Biochemist: The target is a bacterial YkgJ family cysteine cluster protein, with this sequence: MVQTDPTPDQPVLKDDSPFRFVCRDTLPCFTQCCRDVNIYLTPYDILRLRRALRIGSTEFLEKHTRHFLARTVNIPVVQLRMDEDTLRCMFVSDAGCTVYENRPWACRMFPLDLGSREGEYQLIAGKDRCLGLLESSSSSVGEWLEGQGVAPYVEMERLFQTVVPSSFKRGAPMDAGLGKIMFLAYDLDRFVEIIRDERFKTFYAVDEDTLRRALSDDEELLRLAFRYIRSQLEELYPVT

The starting minibinder is: MNLYELISLFLKLYRKGKPKKKKRVVKVLKDIFPDLKEEIEEEAEELFSDVDDDDEDDDEEFIEAMIDLIYKMYKKQ

Structural biologist: Nothing here is measured; every structure and every effect on binding is a computed prediction.

Biochemist: The first trial changes the binder's lysine 16 to tyrosine and lysine 21 to arginine. Is that an upgrade?

Structural biologist: Yes, a predicted upgrade, so this becomes the parent sequence. Lys16, in a loop, hydrogen-bonds to the target's backbone but lies near its like-charged Arg129. Tyr16 instead rests against the target's Val37, Ile124 and Arg129. Position 21 only grazes the target's Asn38 either way. Replacing repulsion with aromatic packing probably helps, though neither substitution is tested alone.

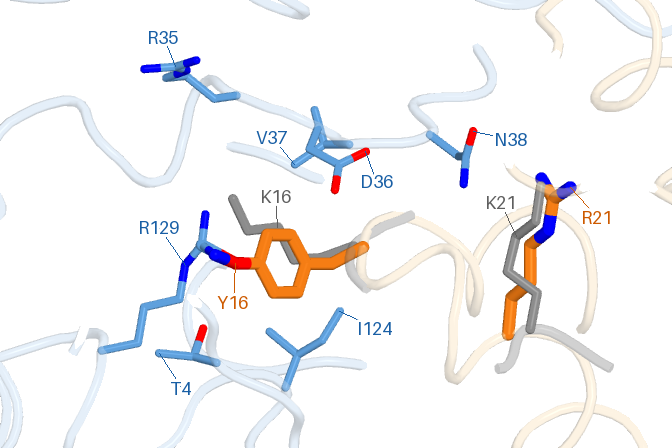
Lysine 16 to tyrosine and lysine 21 to arginine, with old side chains gray, new ones orange, and target residues including Val37, Asn38, Ile124 and Arg129 blue. Here and below, any dashes link polar atoms that lie close in one sampled model; the text goes by what most predictions agree on, which may be fewer bonds.

Biochemist: What happens with tyrosine 14 to proline and glutamate 64 to aspartate?

Structural biologist: Predicted binding is roughly unchanged, so the parent stays. Tyr14 has little contact, whereas Pro14 meets the target's Ala106 and Ile124. The shorter Asp64 keeps a hydrogen bond to the backbone of the target's Arg71, but loses the salt bridge and the packing against Phe68 and Ala70. Gains and losses may cancel.

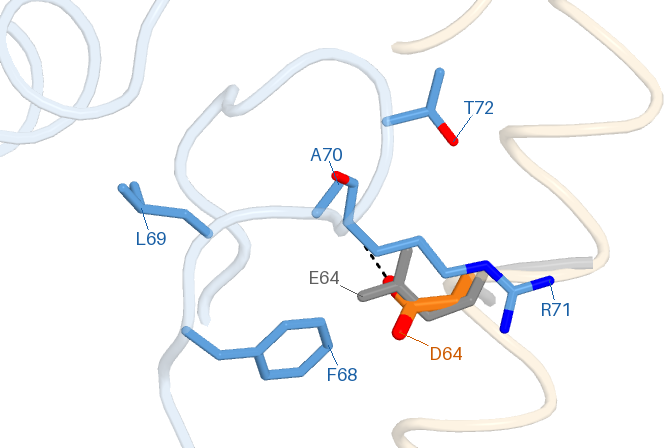
Glutamate 64 to aspartate, beside the target's Phe68, Ala70 and Arg71.

Biochemist: Claim: a variant with leucine 9 to valine and aspartate 59 to threonine binds about as well as the parent. True or false?

Structural biologist: False; it is predicted to bind worse. Leu9, in helix 1, lies against the target's Leu114 and Ser116, while the shorter valine only brushes Gly115. Position 59 makes little contact either way, so lost packing is the likelier cause.

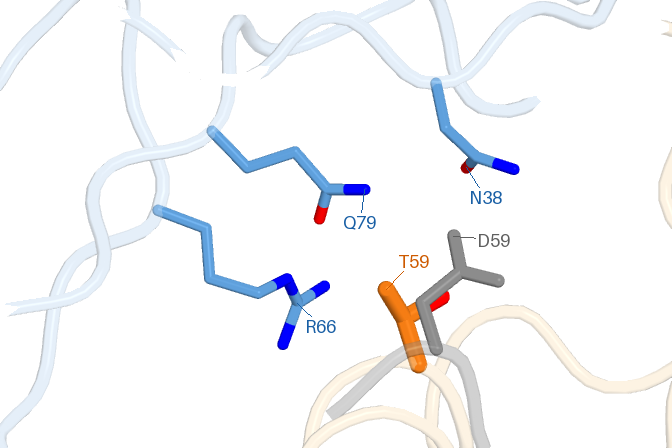
Aspartate 59 to threonine, near the target's Asn38, Arg66 and Gln79.

Biochemist: Do leucine 13 to arginine and tyrosine 14 to glutamine give better affinity?

Structural biologist: No, predicted affinity is about equal. Arg13 gives up leucine's packing against the target's Leu114, while Gln14 settles against the target's Tyr40, perhaps an even trade.

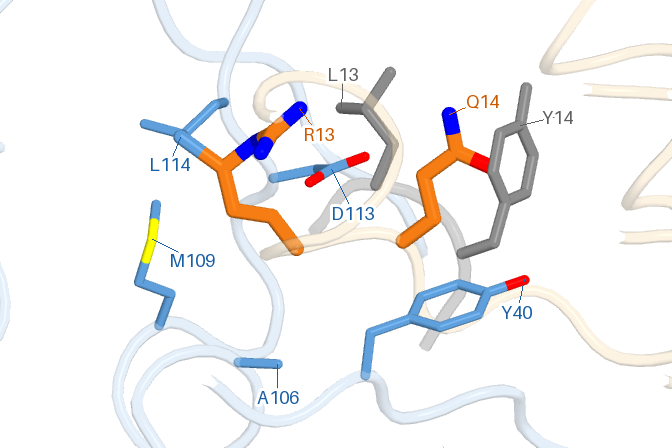
Leucine 13 to arginine and tyrosine 14 to glutamine, with the old binder overlaid on the new pose, near the target's Tyr40, Asp113 and Leu114.

Biochemist: Are isoleucine 7 to glutamate and tyrosine 16 to tryptophan predicted to be an improvement?

Structural biologist: No, a large step backward. Ile7 sits against the target's Ile75; glutamate loses that fit and puts a charge beside a hydrophobic patch, which I suspect is the main cost. Trp16 still reaches the target's Val37 and Ile124, exchanging Arg129 for Phe110.

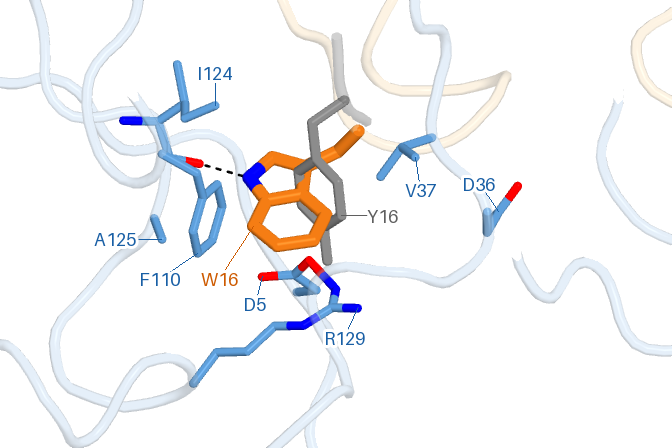
Tyrosine 16 to tryptophan, among the target's Val37, Phe110, Ile124 and Arg129.

Biochemist: Are lysine 23 to glutamate and glutamate 64 to leucine an improvement or a regression?

Structural biologist: A predicted regression. Position 23 has no lasting target contact in either form. Leu64 preserves the packing but loses both the hydrogen bond and the salt bridge to the target's Arg71. Since aspartate was tolerated, an acidic side chain may matter more here than bulk.

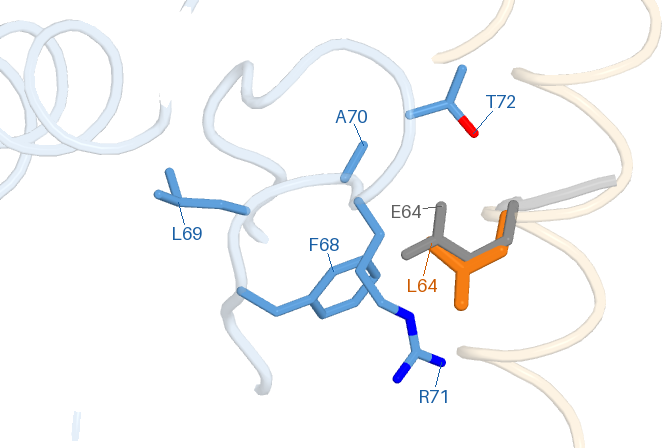
Glutamate 64 to leucine, beside the target's Phe68, Ala70 and Arg71.

Biochemist: Are tyrosine 14 to threonine and tyrosine 74 to tryptophan an upgrade?

Structural biologist: No, a predicted downgrade. Position 14 stays marginal. Tyr74, in helix 4, hydrogen-bonds to the backbone of the target's Lys169; tryptophan keeps some packing but lacks the hydroxyl and loses that bond. The salt bridge from binder Arg24 to target Asp113 also goes, so either loss could contribute.

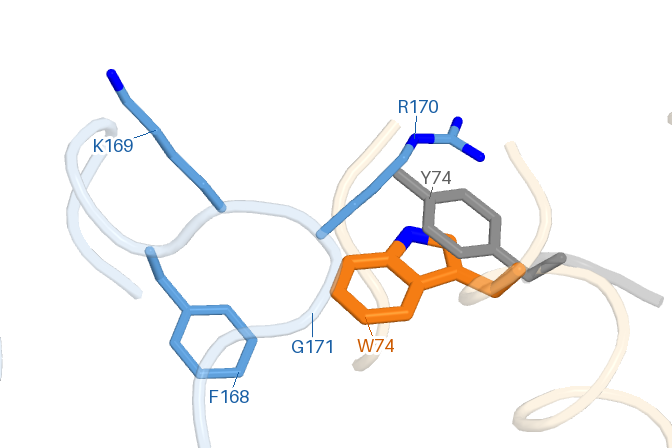
Tyrosine 74 to tryptophan, by the target's Lys169, Arg170 and Gly171.

Biochemist: What happens with asparagine 2 to serine and valine 28 to histidine?

Structural biologist: Predicted binding gets weaker. Ser2 touches the target's Lys169 as asparagine does. In helix 2, His28 replaces valine's packing against the target's Ser116 with a hydrogen bond. These contacts don't clearly explain the decline.

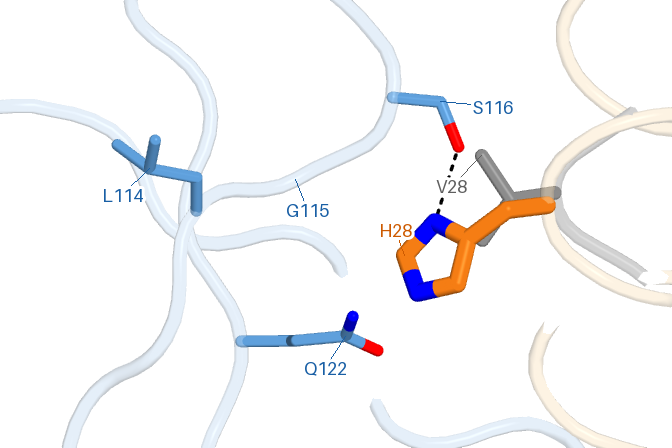
Valine 28 to histidine, near the target's Leu114 and Ser116.

Biochemist: Claim: lysine 12 to arginine with aspartate 31 to glutamate leaves binding about equal. True or false?

Structural biologist: True, as modelled. Both preserve charge. Arg12 retains lysine's salt bridge to the target's Glu157 and its packing against Trp105 and Leu114. Glu31 gains a hydrogen bond to the target's Ser116, with no net benefit.

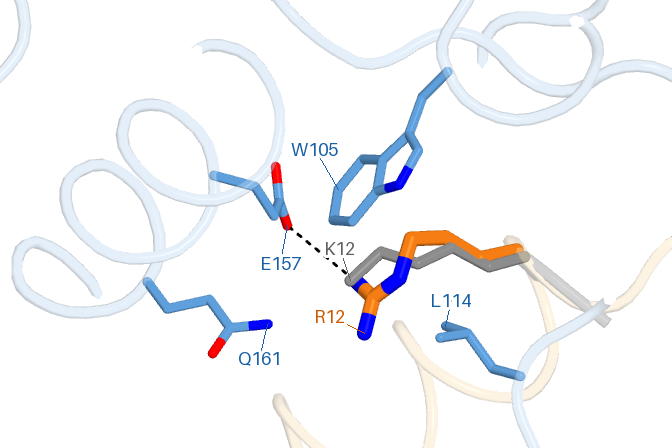
Lysine 12 to arginine, among the target's Trp105, Leu114 and Glu157.

Biochemist: Do leucine 13 to arginine and glutamate 56 to aspartate give better affinity?

Structural biologist: No, about equal predicted affinity. This time Arg13 trades leucine's packing for a salt bridge to the target's Asp113 and a hydrogen bond to Leu114's backbone. Asp56 withdraws from the target's like-charged Glu84. Both look attractive, but exposed charge interactions often yield little because water competes.

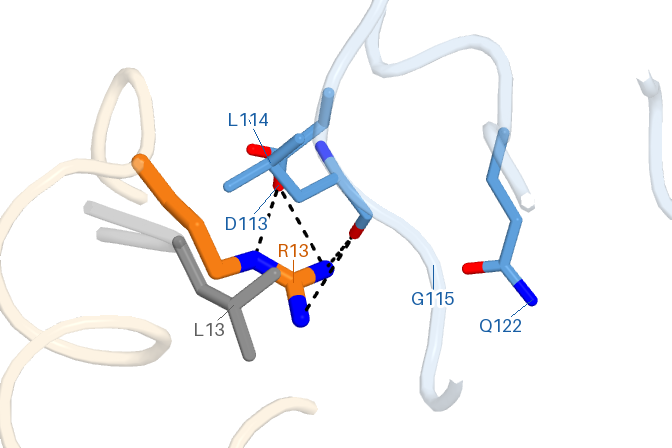
Leucine 13 to arginine, beside the target's Asp113 and Leu114.

Biochemist: Would tyrosine 14 to phenylalanine and tyrosine 16 to lysine improve on the parent?

Structural biologist: No, a predicted step backward. Phe14 is as peripheral as tyrosine. The restored Lys16 reaches the target's Cys33, Val37 and Phe110 but loses Ile124 and Arg129. That supports the idea that Tyr16 drove the earlier gain.

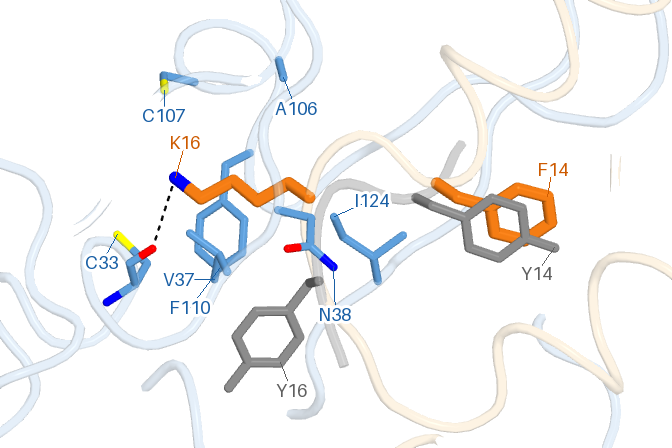
Tyrosine 16 to lysine and tyrosine 14 to phenylalanine, near the target's Cys33, Val37, Asn38, Phe110 and Ile124.

Biochemist: Are tyrosine 4 to tryptophan and glutamate 60 to aspartate an improvement or a regression?

Structural biologist: Neither; they are predicted to perform on par. Trp4 occupies tyrosine's largely hydrophobic site, by the target's Ile75, Val164, Phe168 and Met182, and adds Phe160. Asp60 gains a salt bridge to the target's Arg66 while the binder's Glu64 loses its own, possibly an even exchange.

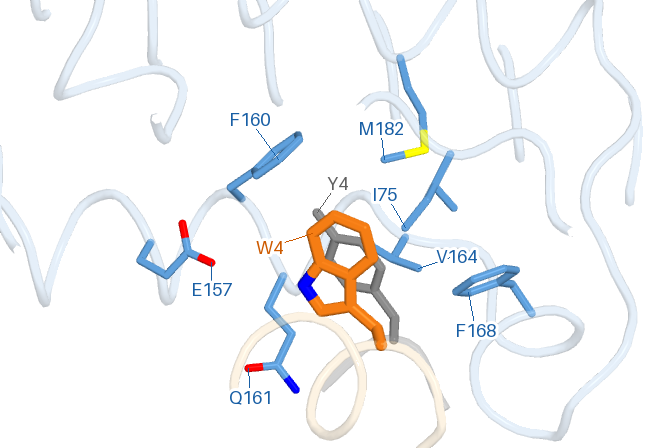
Tyrosine 4 to tryptophan, among the target's Ile75, Phe160, Val164, Phe168 and Met182.

Biochemist: Are lysine 12 to histidine and tyrosine 14 to glutamine an upgrade?

Structural biologist: Yes, a predicted upgrade, and both enter the parent sequence. His12 gives up the salt bridge to the target's Glu157 but keeps Trp105 and Leu114, adds Ala106 and hydrogen-bonds to Asp113. Gln14 again meets the target's Tyr40. A compact polar ring may fit position 12 better, although Gln14 could share the credit.

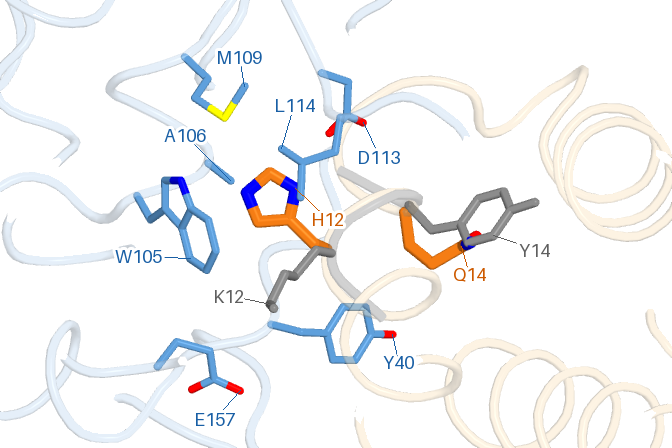
Lysine 12 to histidine and tyrosine 14 to glutamine, by the target's Tyr40, Trp105, Ala106, Asp113 and Leu114.

Biochemist: What happens with leucine 13 to phenylalanine and glutamate 60 to aspartate?

Structural biologist: Nothing much, in the predictions. Phe13 keeps the target's Leu114 and swaps Asp113 for Gly115. Asp60 again pairs with the target's Arg66 as binder Glu64 loses its salt bridge. Position 13 seems tolerant.

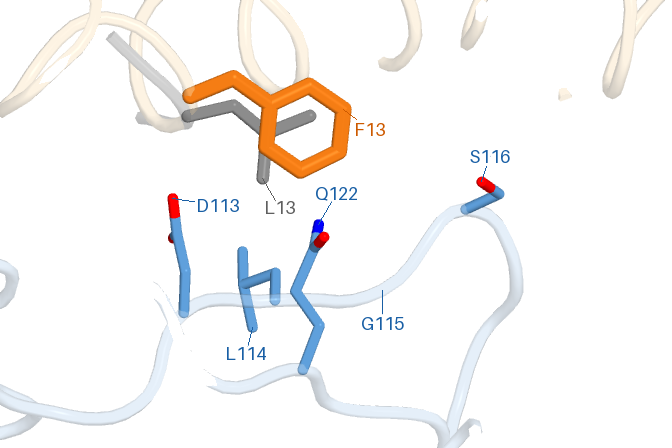
Leucine 13 to phenylalanine, near the target's Asp113, Leu114 and Gly115.

Biochemist: Claim: leucine 13 to arginine with tyrosine 74 to tryptophan matches the parent. True or false?

Structural biologist: False; predicted binding is worse. Arg13 pairs with the target's Asp113, while binder His12 loses its hydrogen bond there, perhaps through competition. Trp74 again loses the bond to the target's Lys169. Both variants carrying it fare worse, making it a suspect too.

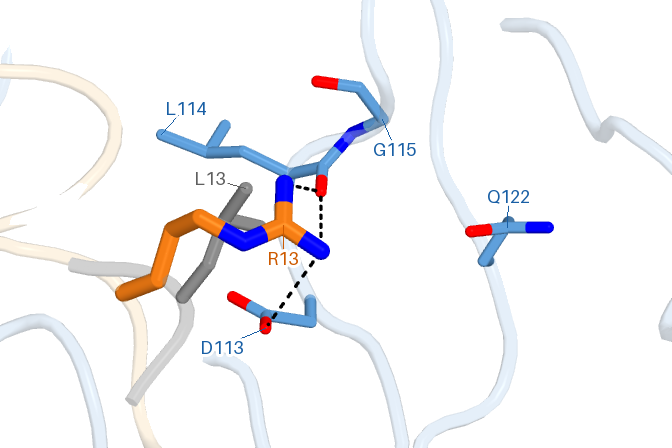
Leucine 13 to arginine, by the target's Asp113, Leu114 and Gly115.

Biochemist: Do leucine 9 to arginine and glutamate 64 to serine give better affinity?

Structural biologist: No, poorer predicted affinity. Arg9 gains a salt bridge to the target's Glu118 but abandons Leu114. Ser64 keeps the backbone hydrogen bond to the target's Arg71, losing the charge and much of the packing. Binder His12 also lets go of target Asp113. The causes can't be separated.

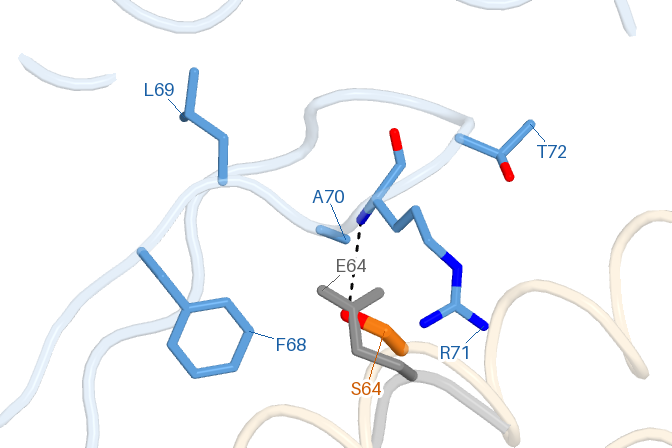
Glutamate 64 to serine, beside the target's Phe68, Ala70 and Arg71.

Biochemist: Which design comes out best overall?

Structural biologist: The one carrying His12, Gln14, Tyr16 and Arg21. It is predicted to bind far better than the starting design, with a confidently modelled interface: MNLYELISLFLHLQRYGKPKRKKRVVKVLKDIFPDLKEEIEEEAEELFSDVDDDDEDDDEEFIEAMIDLIYKMYKKQ

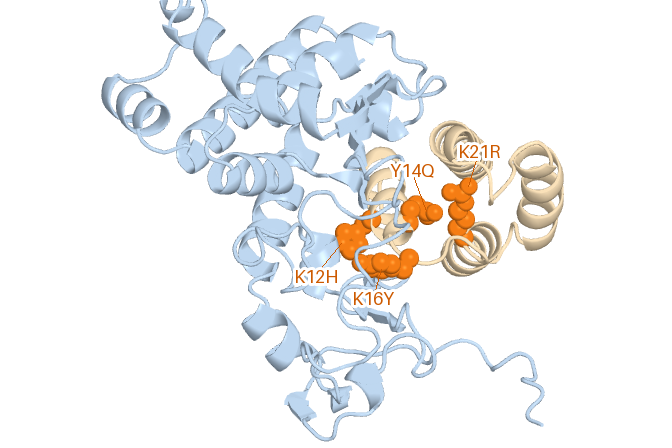
The final complex, with the target pale blue, the binder pale orange and side chains that differ from the start as orange spheres.

Biochemist: What does this target want from a binder?

Structural biologist: The predictions favor a hydrophobic face on helix 1: an aromatic at position 4 near the target's Phe168, Ile7 against its Ile75, and Leu9 against its Leu114. They favor His12 by the target's Trp105 and Asp113, probably Gln14 against its Tyr40, and Tyr16 over its Val37 and Ile124. The binder's Arg15 and Arg24, never varied, hold the target's Asn38 backbone and Asp113.

On helix 4, Ile63, Ile67 and Tyr71, also unvaried, supply packing. The predictions favor an acid at 64 beside the target's Arg71, and Tyr74 for its bond to the target's Lys169 backbone.

With substitutions always paired, individual preferences remain inferences. They argue against charge at 7, shortening or charging Leu9, lysine at 16, neutral residues at 64 and tryptophan at 74. An added salt bridge is no guarantee of better predicted binding.